The starting design is a helical minibinder of 82 residues, set against an Mtc1 family protein from Streptomyces.

Target: MAWTWRFETADGSETTPAVTPEEFTTQGDAESWIGEYWKELLEGGTERVKLSDDSGTELYAMSLREALDA

Starting design: SSGLTVPEAIELALELFREHAPERADVARNAILRMRRRRADLGLDPNDEEAIIREIKDIVQFQMQIAGRPAEEIREILAVLD

Predicted structure:
Amino acid sequence: MAWTWRFETADGSETTPAVTPEEFTTQGDAESWIGEYWKELLEGGTERVKLSDDSGTELYAMSLREALDA
Amino acid sequence: SSGLTVPEAIELALELFREHAPERADVARNAILRMRRRRADLGLDPNDEEAIIREIKDIVQFQMQIAGRPAEEIREILAVLD
């Protein structure tokens, strides 16, 4: 079972992330990874990230641009 | 110039999670540990407390946003970590 991130541009198109994610066996590990790298991902062109479990069920999406805003 | 050491910043960050988003405390701790390991693997200065605390603040910011905390609350949380 693998939790996965999908990396998107602002319009929802898939993009290649500046940091290649590992496979995550738990939701918590996936979320720890994104918390570490989200600014580097944003600098590399990723604007949105979507978390899914290994059945493909999307749990949520986050805008990295909105996360950056004060 | 921060008045916090890295261990103090970590403990304070975890207390802030316990208060504001307890379900995220373990995830945030793991993210901090991964960041410290990455910095060590890259040979970055382990005594660059300003940089390390900045990375801790970046982790806190994103995890609080995942938890759904309002932007004003997140700003107050980050101010505690100066």

The binder's second helix lies along a target helix, with Arg24, Arg34 and Arg38 forming salt bridges to target Glu31, Glu22 and Glu36. From its third helix, Asp58 pairs with target Lys39, and Phe62 sits in a largely hydrophobic patch of target Ile34, Gly35, Trp38, Met62, Leu64 and Ala67.

All structures and binding outcomes here are computed predictions, not measurements. Each mutant of the binder is built on and compared with the reference, the best design so far.

Is A31M with R34V a neutral change for binding?

Prediction: No, it is detrimental. In helix 2, Ala31 rests against target Ser32 and Arg34 pairs with target Glu22. The mutant cannot be placed reliably, so crowding and a lost charge pair are only possible causes.

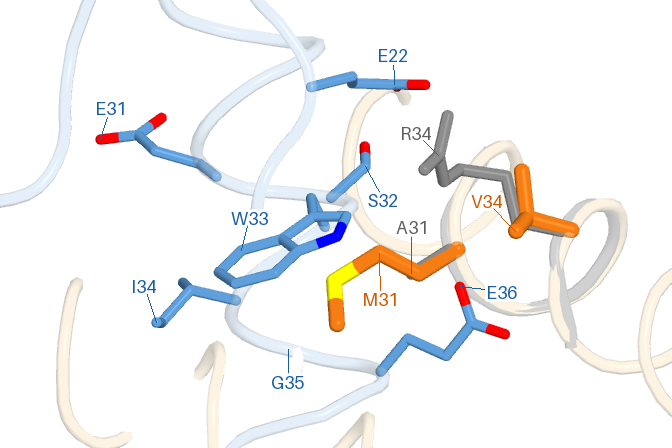
A31M and R34V overlaid on the earlier pose near target Glu22 and Ser32, with old side chains gray, new ones orange and target residues blue. Throughout, dashed lines are the polar contacts of just the one model drawn; the text goes by what most predictions agree on, which may be fewer bonds.

Can I order D58I with F62V without worrying about losing binding?

Prediction: No, binding likely drops. Isoleucine cannot form the salt bridge to target Lys39, and valine has less reach than phenylalanine toward target Ile34 and Trp38. No dependable pose shows which matters.

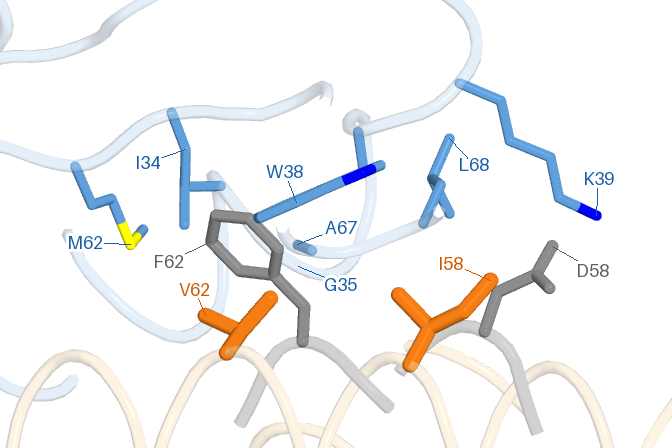
D58I and F62V near target Ile34, Trp38 and Lys39.

Does R38N with F62S make the binder–target association less stable?

Prediction: Yes, it becomes less stable. The mutations remove the charge facing target Glu36 and put a small polar group at the hydrophobic patch. Either could hurt, but the mutant's placement is uncertain.

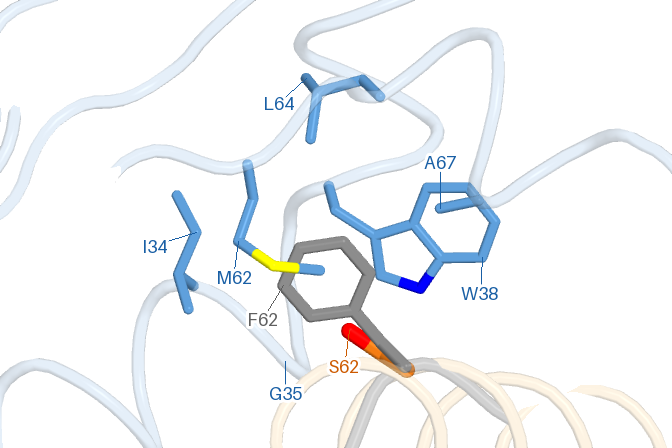
F62S overlaid on the earlier pose, near target Ile34, Trp38 and Met62.

Should I prioritize V27S with A31L when choosing binders to make?

Prediction: No, binding falls. Val27 lies against target Gly28 and Glu31, one helical turn from binder Ala31. Serine may fill too little space and leucine too much, though no trustworthy pose confirms this.

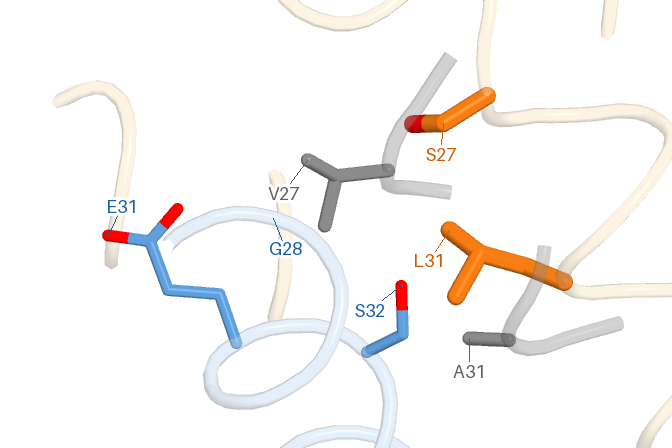
V27S and A31L near target Gly28, Glu31 and Ser32.

If the A31Y mutant were built, would it beat the reference?

Prediction: Probably not; it would fall short. Its pose is unresolved, but this single mutation suggests that the close approach to target Ser32 suits a small side chain.

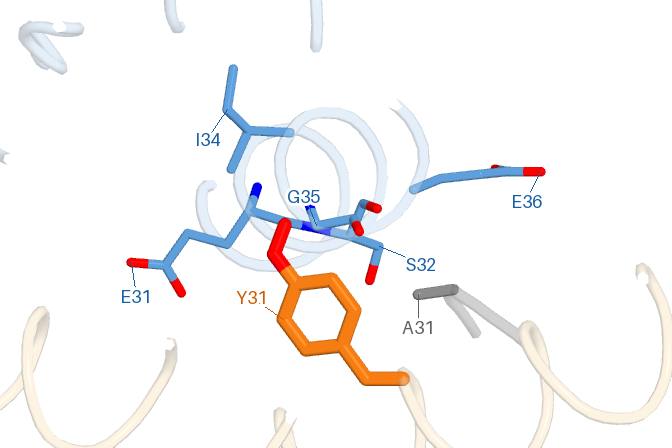
A31Y near target Ser32, Gly35 and Glu36.

Does D58T with F62L weaken or strengthen the binder's grip?

Prediction: It weakens it. Threonine lacks the charge that attracts target Lys39, and branched leucine may fit the patch around target Trp38 poorly despite being hydrophobic. The new contacts cannot be assigned reliably.

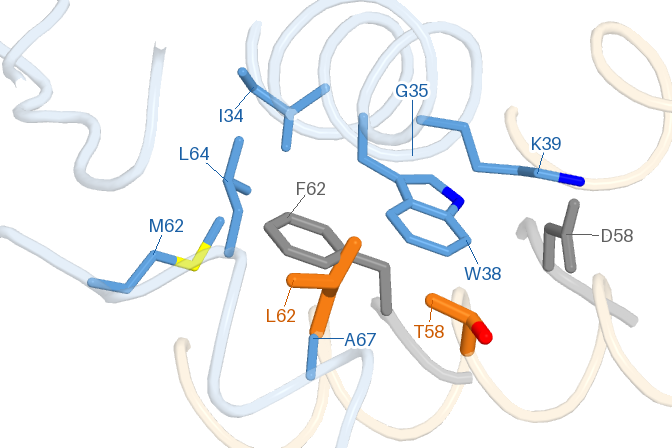
D58T and F62L near target Trp38, Lys39 and Met62.

Is Q65Y neutral as far as binding goes?

Prediction: No, it is highly beneficial. Gln65, in helix 3, touches only target Ala67. Tyrosine spreads across target Met62, Glu66 and Ala67, hydrogen bonding to Glu66 and the backbone of Ser63. Its broad ring probably covers surface that glutamine leaves open. Binder Gln61 also gains a hydrogen bond to the backbone of target Leu68. This mutant becomes the reference.

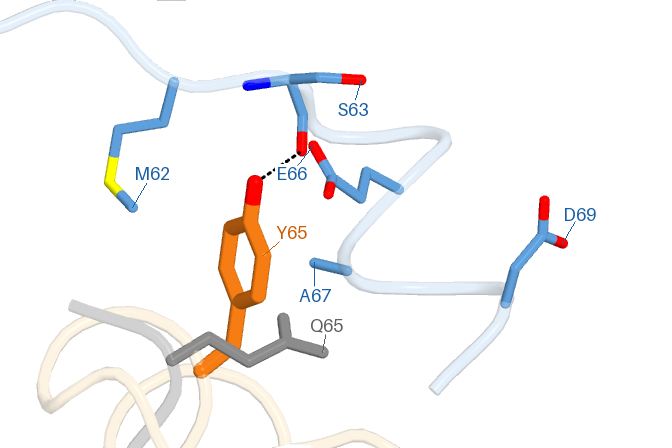
Q65Y near target Met62, Ser63, Glu66 and Ala67.

Can I order R38E with F62H without risking binding?

Prediction: No, binding likely drops sharply. Glutamate would face a like charge at target Glu36, and histidine brings polarity to the hydrophobic patch. With no settled pose, both explanations are inferences.

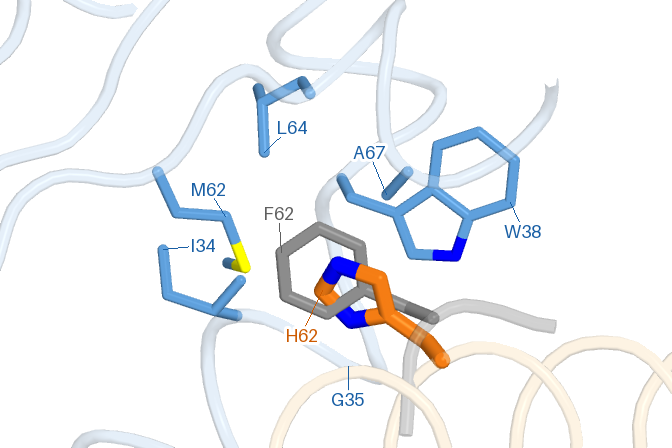
F62H near target Ile34, Trp38 and Leu64.

Does D58N with I74L destabilize the association?

Prediction: Yes, it becomes less stable. Asn58 keeps the backbone hydrogen bond to target Trp38 but trades the salt bridge with target Lys39 for a hydrogen bond. In helix 4, Leu74 only grazes target Ala70, where isoleucine packs. Either loss could be responsible.

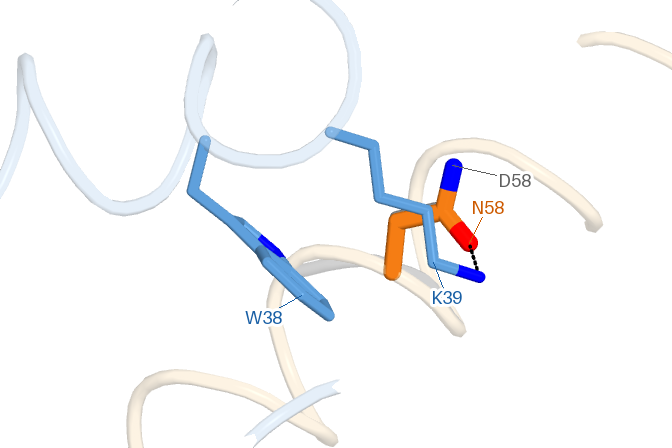
D58N beside target Trp38 and Lys39.

Should I prioritize R24K with D41R?

Prediction: Yes, binding rises. Lys24 keeps the salt bridge to target Glu31, and position 41, also in helix 2, has no lasting contact before or after. The contacts do not explain the gain, though extra positive charge may suit this acidic surface. Both mutations join the reference.

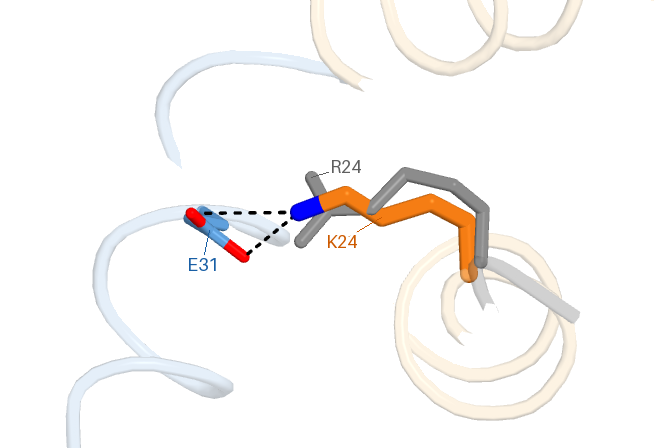
R24K beside target Glu31.

Assuming V27Q with R34Y were built, would it outbind the reference?

Prediction: Probably not; it would bind less well. Gln27 adds a hydrogen bond to target Glu31 but stops packing against target Ser32. Arg34 in this reference bridges to both target Glu22 and Glu36, whereas tyrosine only leans on Ser32. Those lost charge pairs plausibly contribute.

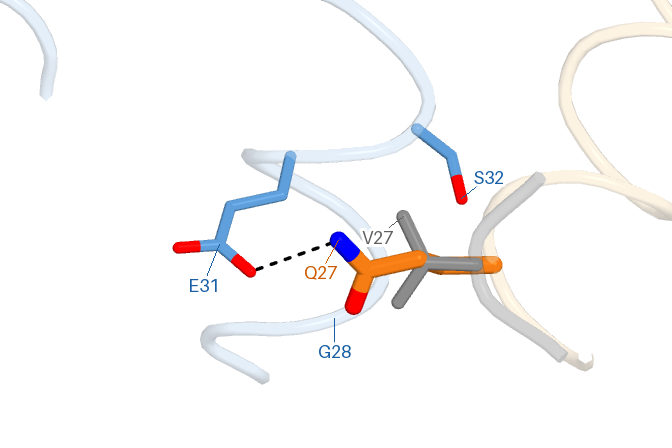
V27Q near target Gly28, Glu31 and Ser32.

Could you advise whether R34E weakens or strengthens the grip?

Prediction: It weakens it. Both salt bridges disappear, along with packing against target Trp33, and the glutamate scarcely reaches target Glu36. This acidic site appears to favor a long, positive side chain.

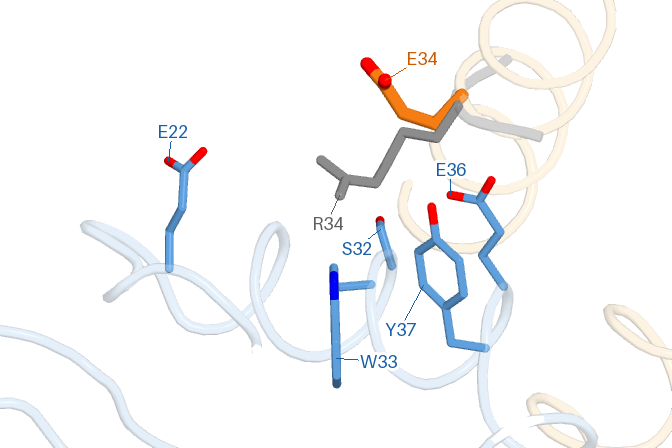
R34E near target Glu22, Trp33 and Glu36.

Is I59T a neutral change for binding?

Prediction: No, it is strongly detrimental. Ile59 only brushes target Gly35, Glu36 and Trp38, and threonine brushes Gly35 alone. Such faint contacts do not account for the loss; isoleucine may instead help hold helix 3 in position.

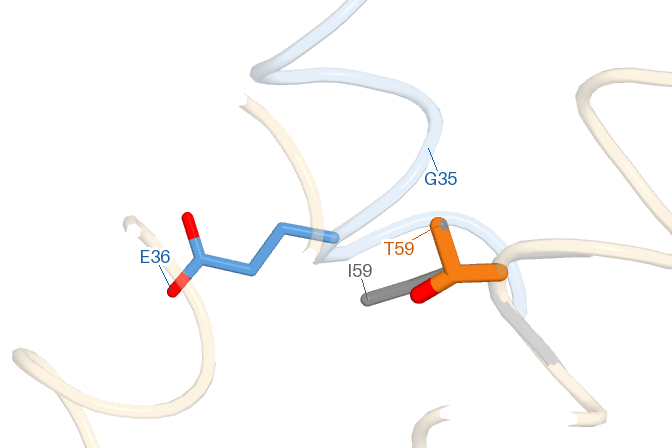
I59T near target Gly35 and Glu36.

Can I order V27R without fear of losing binding?

Prediction: No, binding likely falls steeply. Arginine gains a salt bridge to target Glu31 but, like glutamine, loses valine's packing against target Ser32. A compact fit seems to matter more here than an added polar bond.

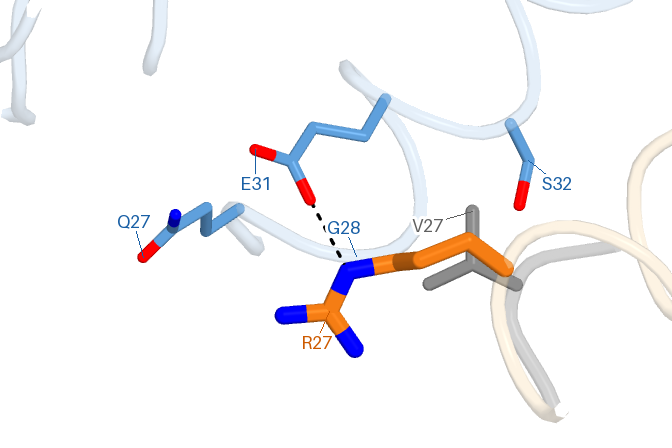
V27R near target Gly28, Glu31 and Ser32.

Does R34Y with F62N make the association less stable?

Prediction: Yes, far less stable. Tyr34 again forfeits two salt bridges, while Asn62 contacts just target Gly35 and Trp38, giving up Ile34, Met62, Leu64 and Ala67. The drop exceeds that of the other R34Y mutant, suggesting a cost for uncovering this patch.

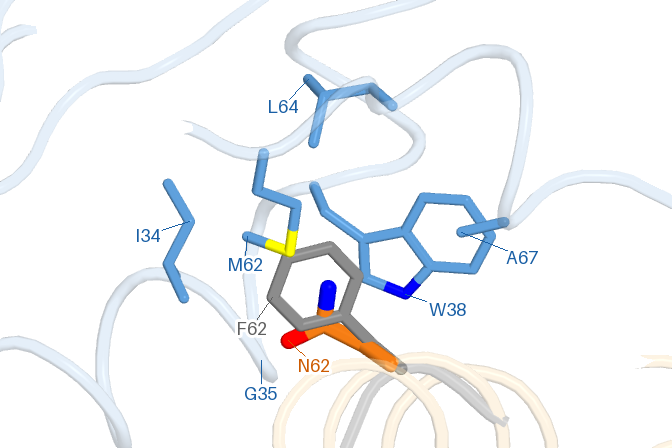
F62N near target Ile34, Gly35 and Trp38.

Should F62M with A71G be a priority to make?

Prediction: Yes, binding rises greatly. The binder's new methionine packs against target Ile34, Gly35, Trp38 and Met62, gaining Gly35 but leaving Leu64 and Ala67. In helix 4, Gly71 nearly loses alanine's contact with target Ala70. Flexible methionine may settle better into the patch, or glycine may let the backbone adjust, but neither effect is isolated. Both mutations pass into the reference.

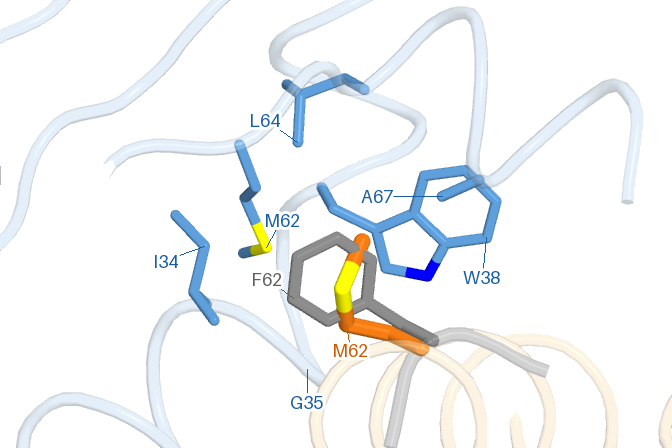
F62M near target Ile34, Gly35, Trp38 and Met62.

If R38K with D58L were built, would it beat the reference?

Prediction: Probably not; they would be about even. The salt bridges to target Glu36 and Lys39 vanish, yet Lys38 and Leu58 pack against those same residues, and the backbone hydrogen bond to target Trp38 survives. These two bridges look replaceable in this setting. The reference stays unchanged.

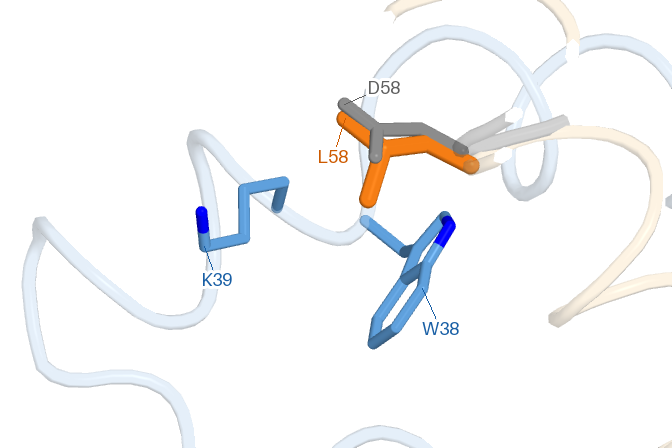
D58L beside target Trp38 and Lys39.

Does A31Y with R75Y loosen or tighten the grip?

Prediction: It loosens it. Tyr31 still meets target Ser32, but binder Val27 loses its packing against target Gly28 and Glu31 and its backbone hydrogen bond to Ser32. The ring may wedge the helices apart, consistent with A31Y alone. Tyr75 also gives up arginine's faint contact with target Ala70.

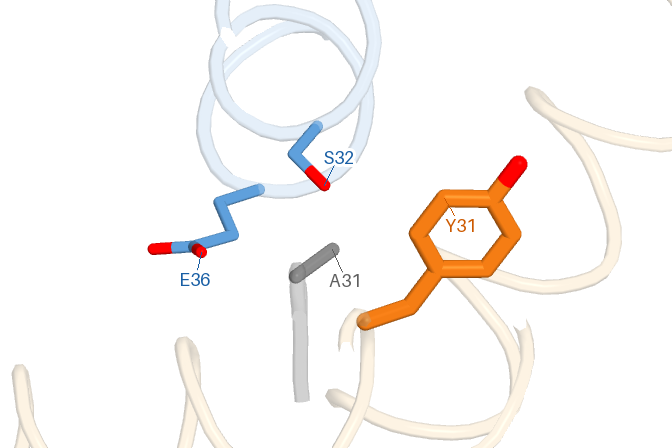
A31Y near target Ser32 and Glu36.

Is Y65F with G71P neutral for binding?

Prediction: Yes, about neutral. Phe65 loses the hydrogen bond to target Glu66 but still covers target Met62, Glu66 and Ala67, suggesting that the ring matters more than the hydroxyl. Pro71, like glycine, hardly reaches target Ala70. Neither mutation is kept.

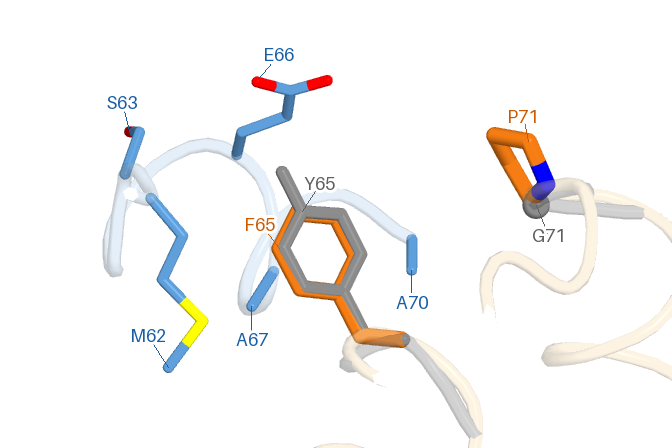
Y65F and G71P near target Met62, Glu66, Ala67 and Ala70.

The best design overall carries R24K, D41R, F62M, Q65Y and A71G, and is predicted to bind far better than the start.

Final design: SSGLTVPEAIELALELFREHAPEKADVARNAILRMRRRRARLGLDPNDEEAIIREIKDIVQMQMYIAGRPGEEIREILAVLD

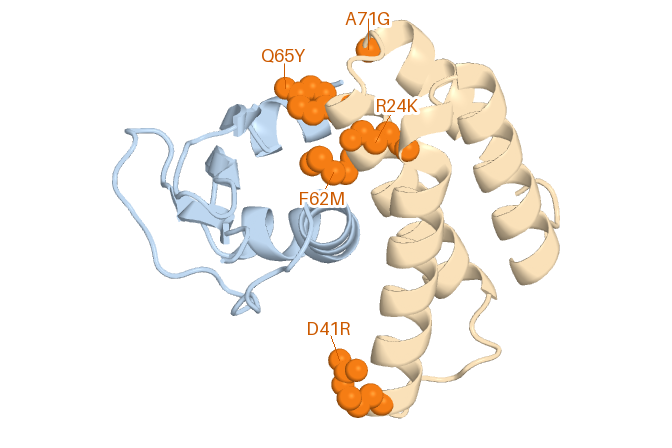
The final complex, with the target pale blue, the binder pale orange and side chains that differ from the start as orange spheres.

Against this target, the predictions favor a binder with one positively charged helix and one that supplies hydrophobic packing. On helix 2, they favor arginine at 34 for target Glu22 and Glu36, with lysine or arginine at 24 and 38. Compact Val27 and Ala31 suit the close approach to target Ser32.

On helix 3, they favor an aromatic ring at 65 over target Met62, Glu66 and Ala67, isoleucine at 59, and methionine at 62 beside target Trp38, although that methionine is seen only together with A71G. Position 58 can give up its charge, at least as leucine alongside R38K.

The predictions argue against long side chains at binder position 27, bulk at 31, an acid at 34 and threonine at 59. Small, polar or branched replacements at 62 also look best avoided, though each comes paired with another mutation.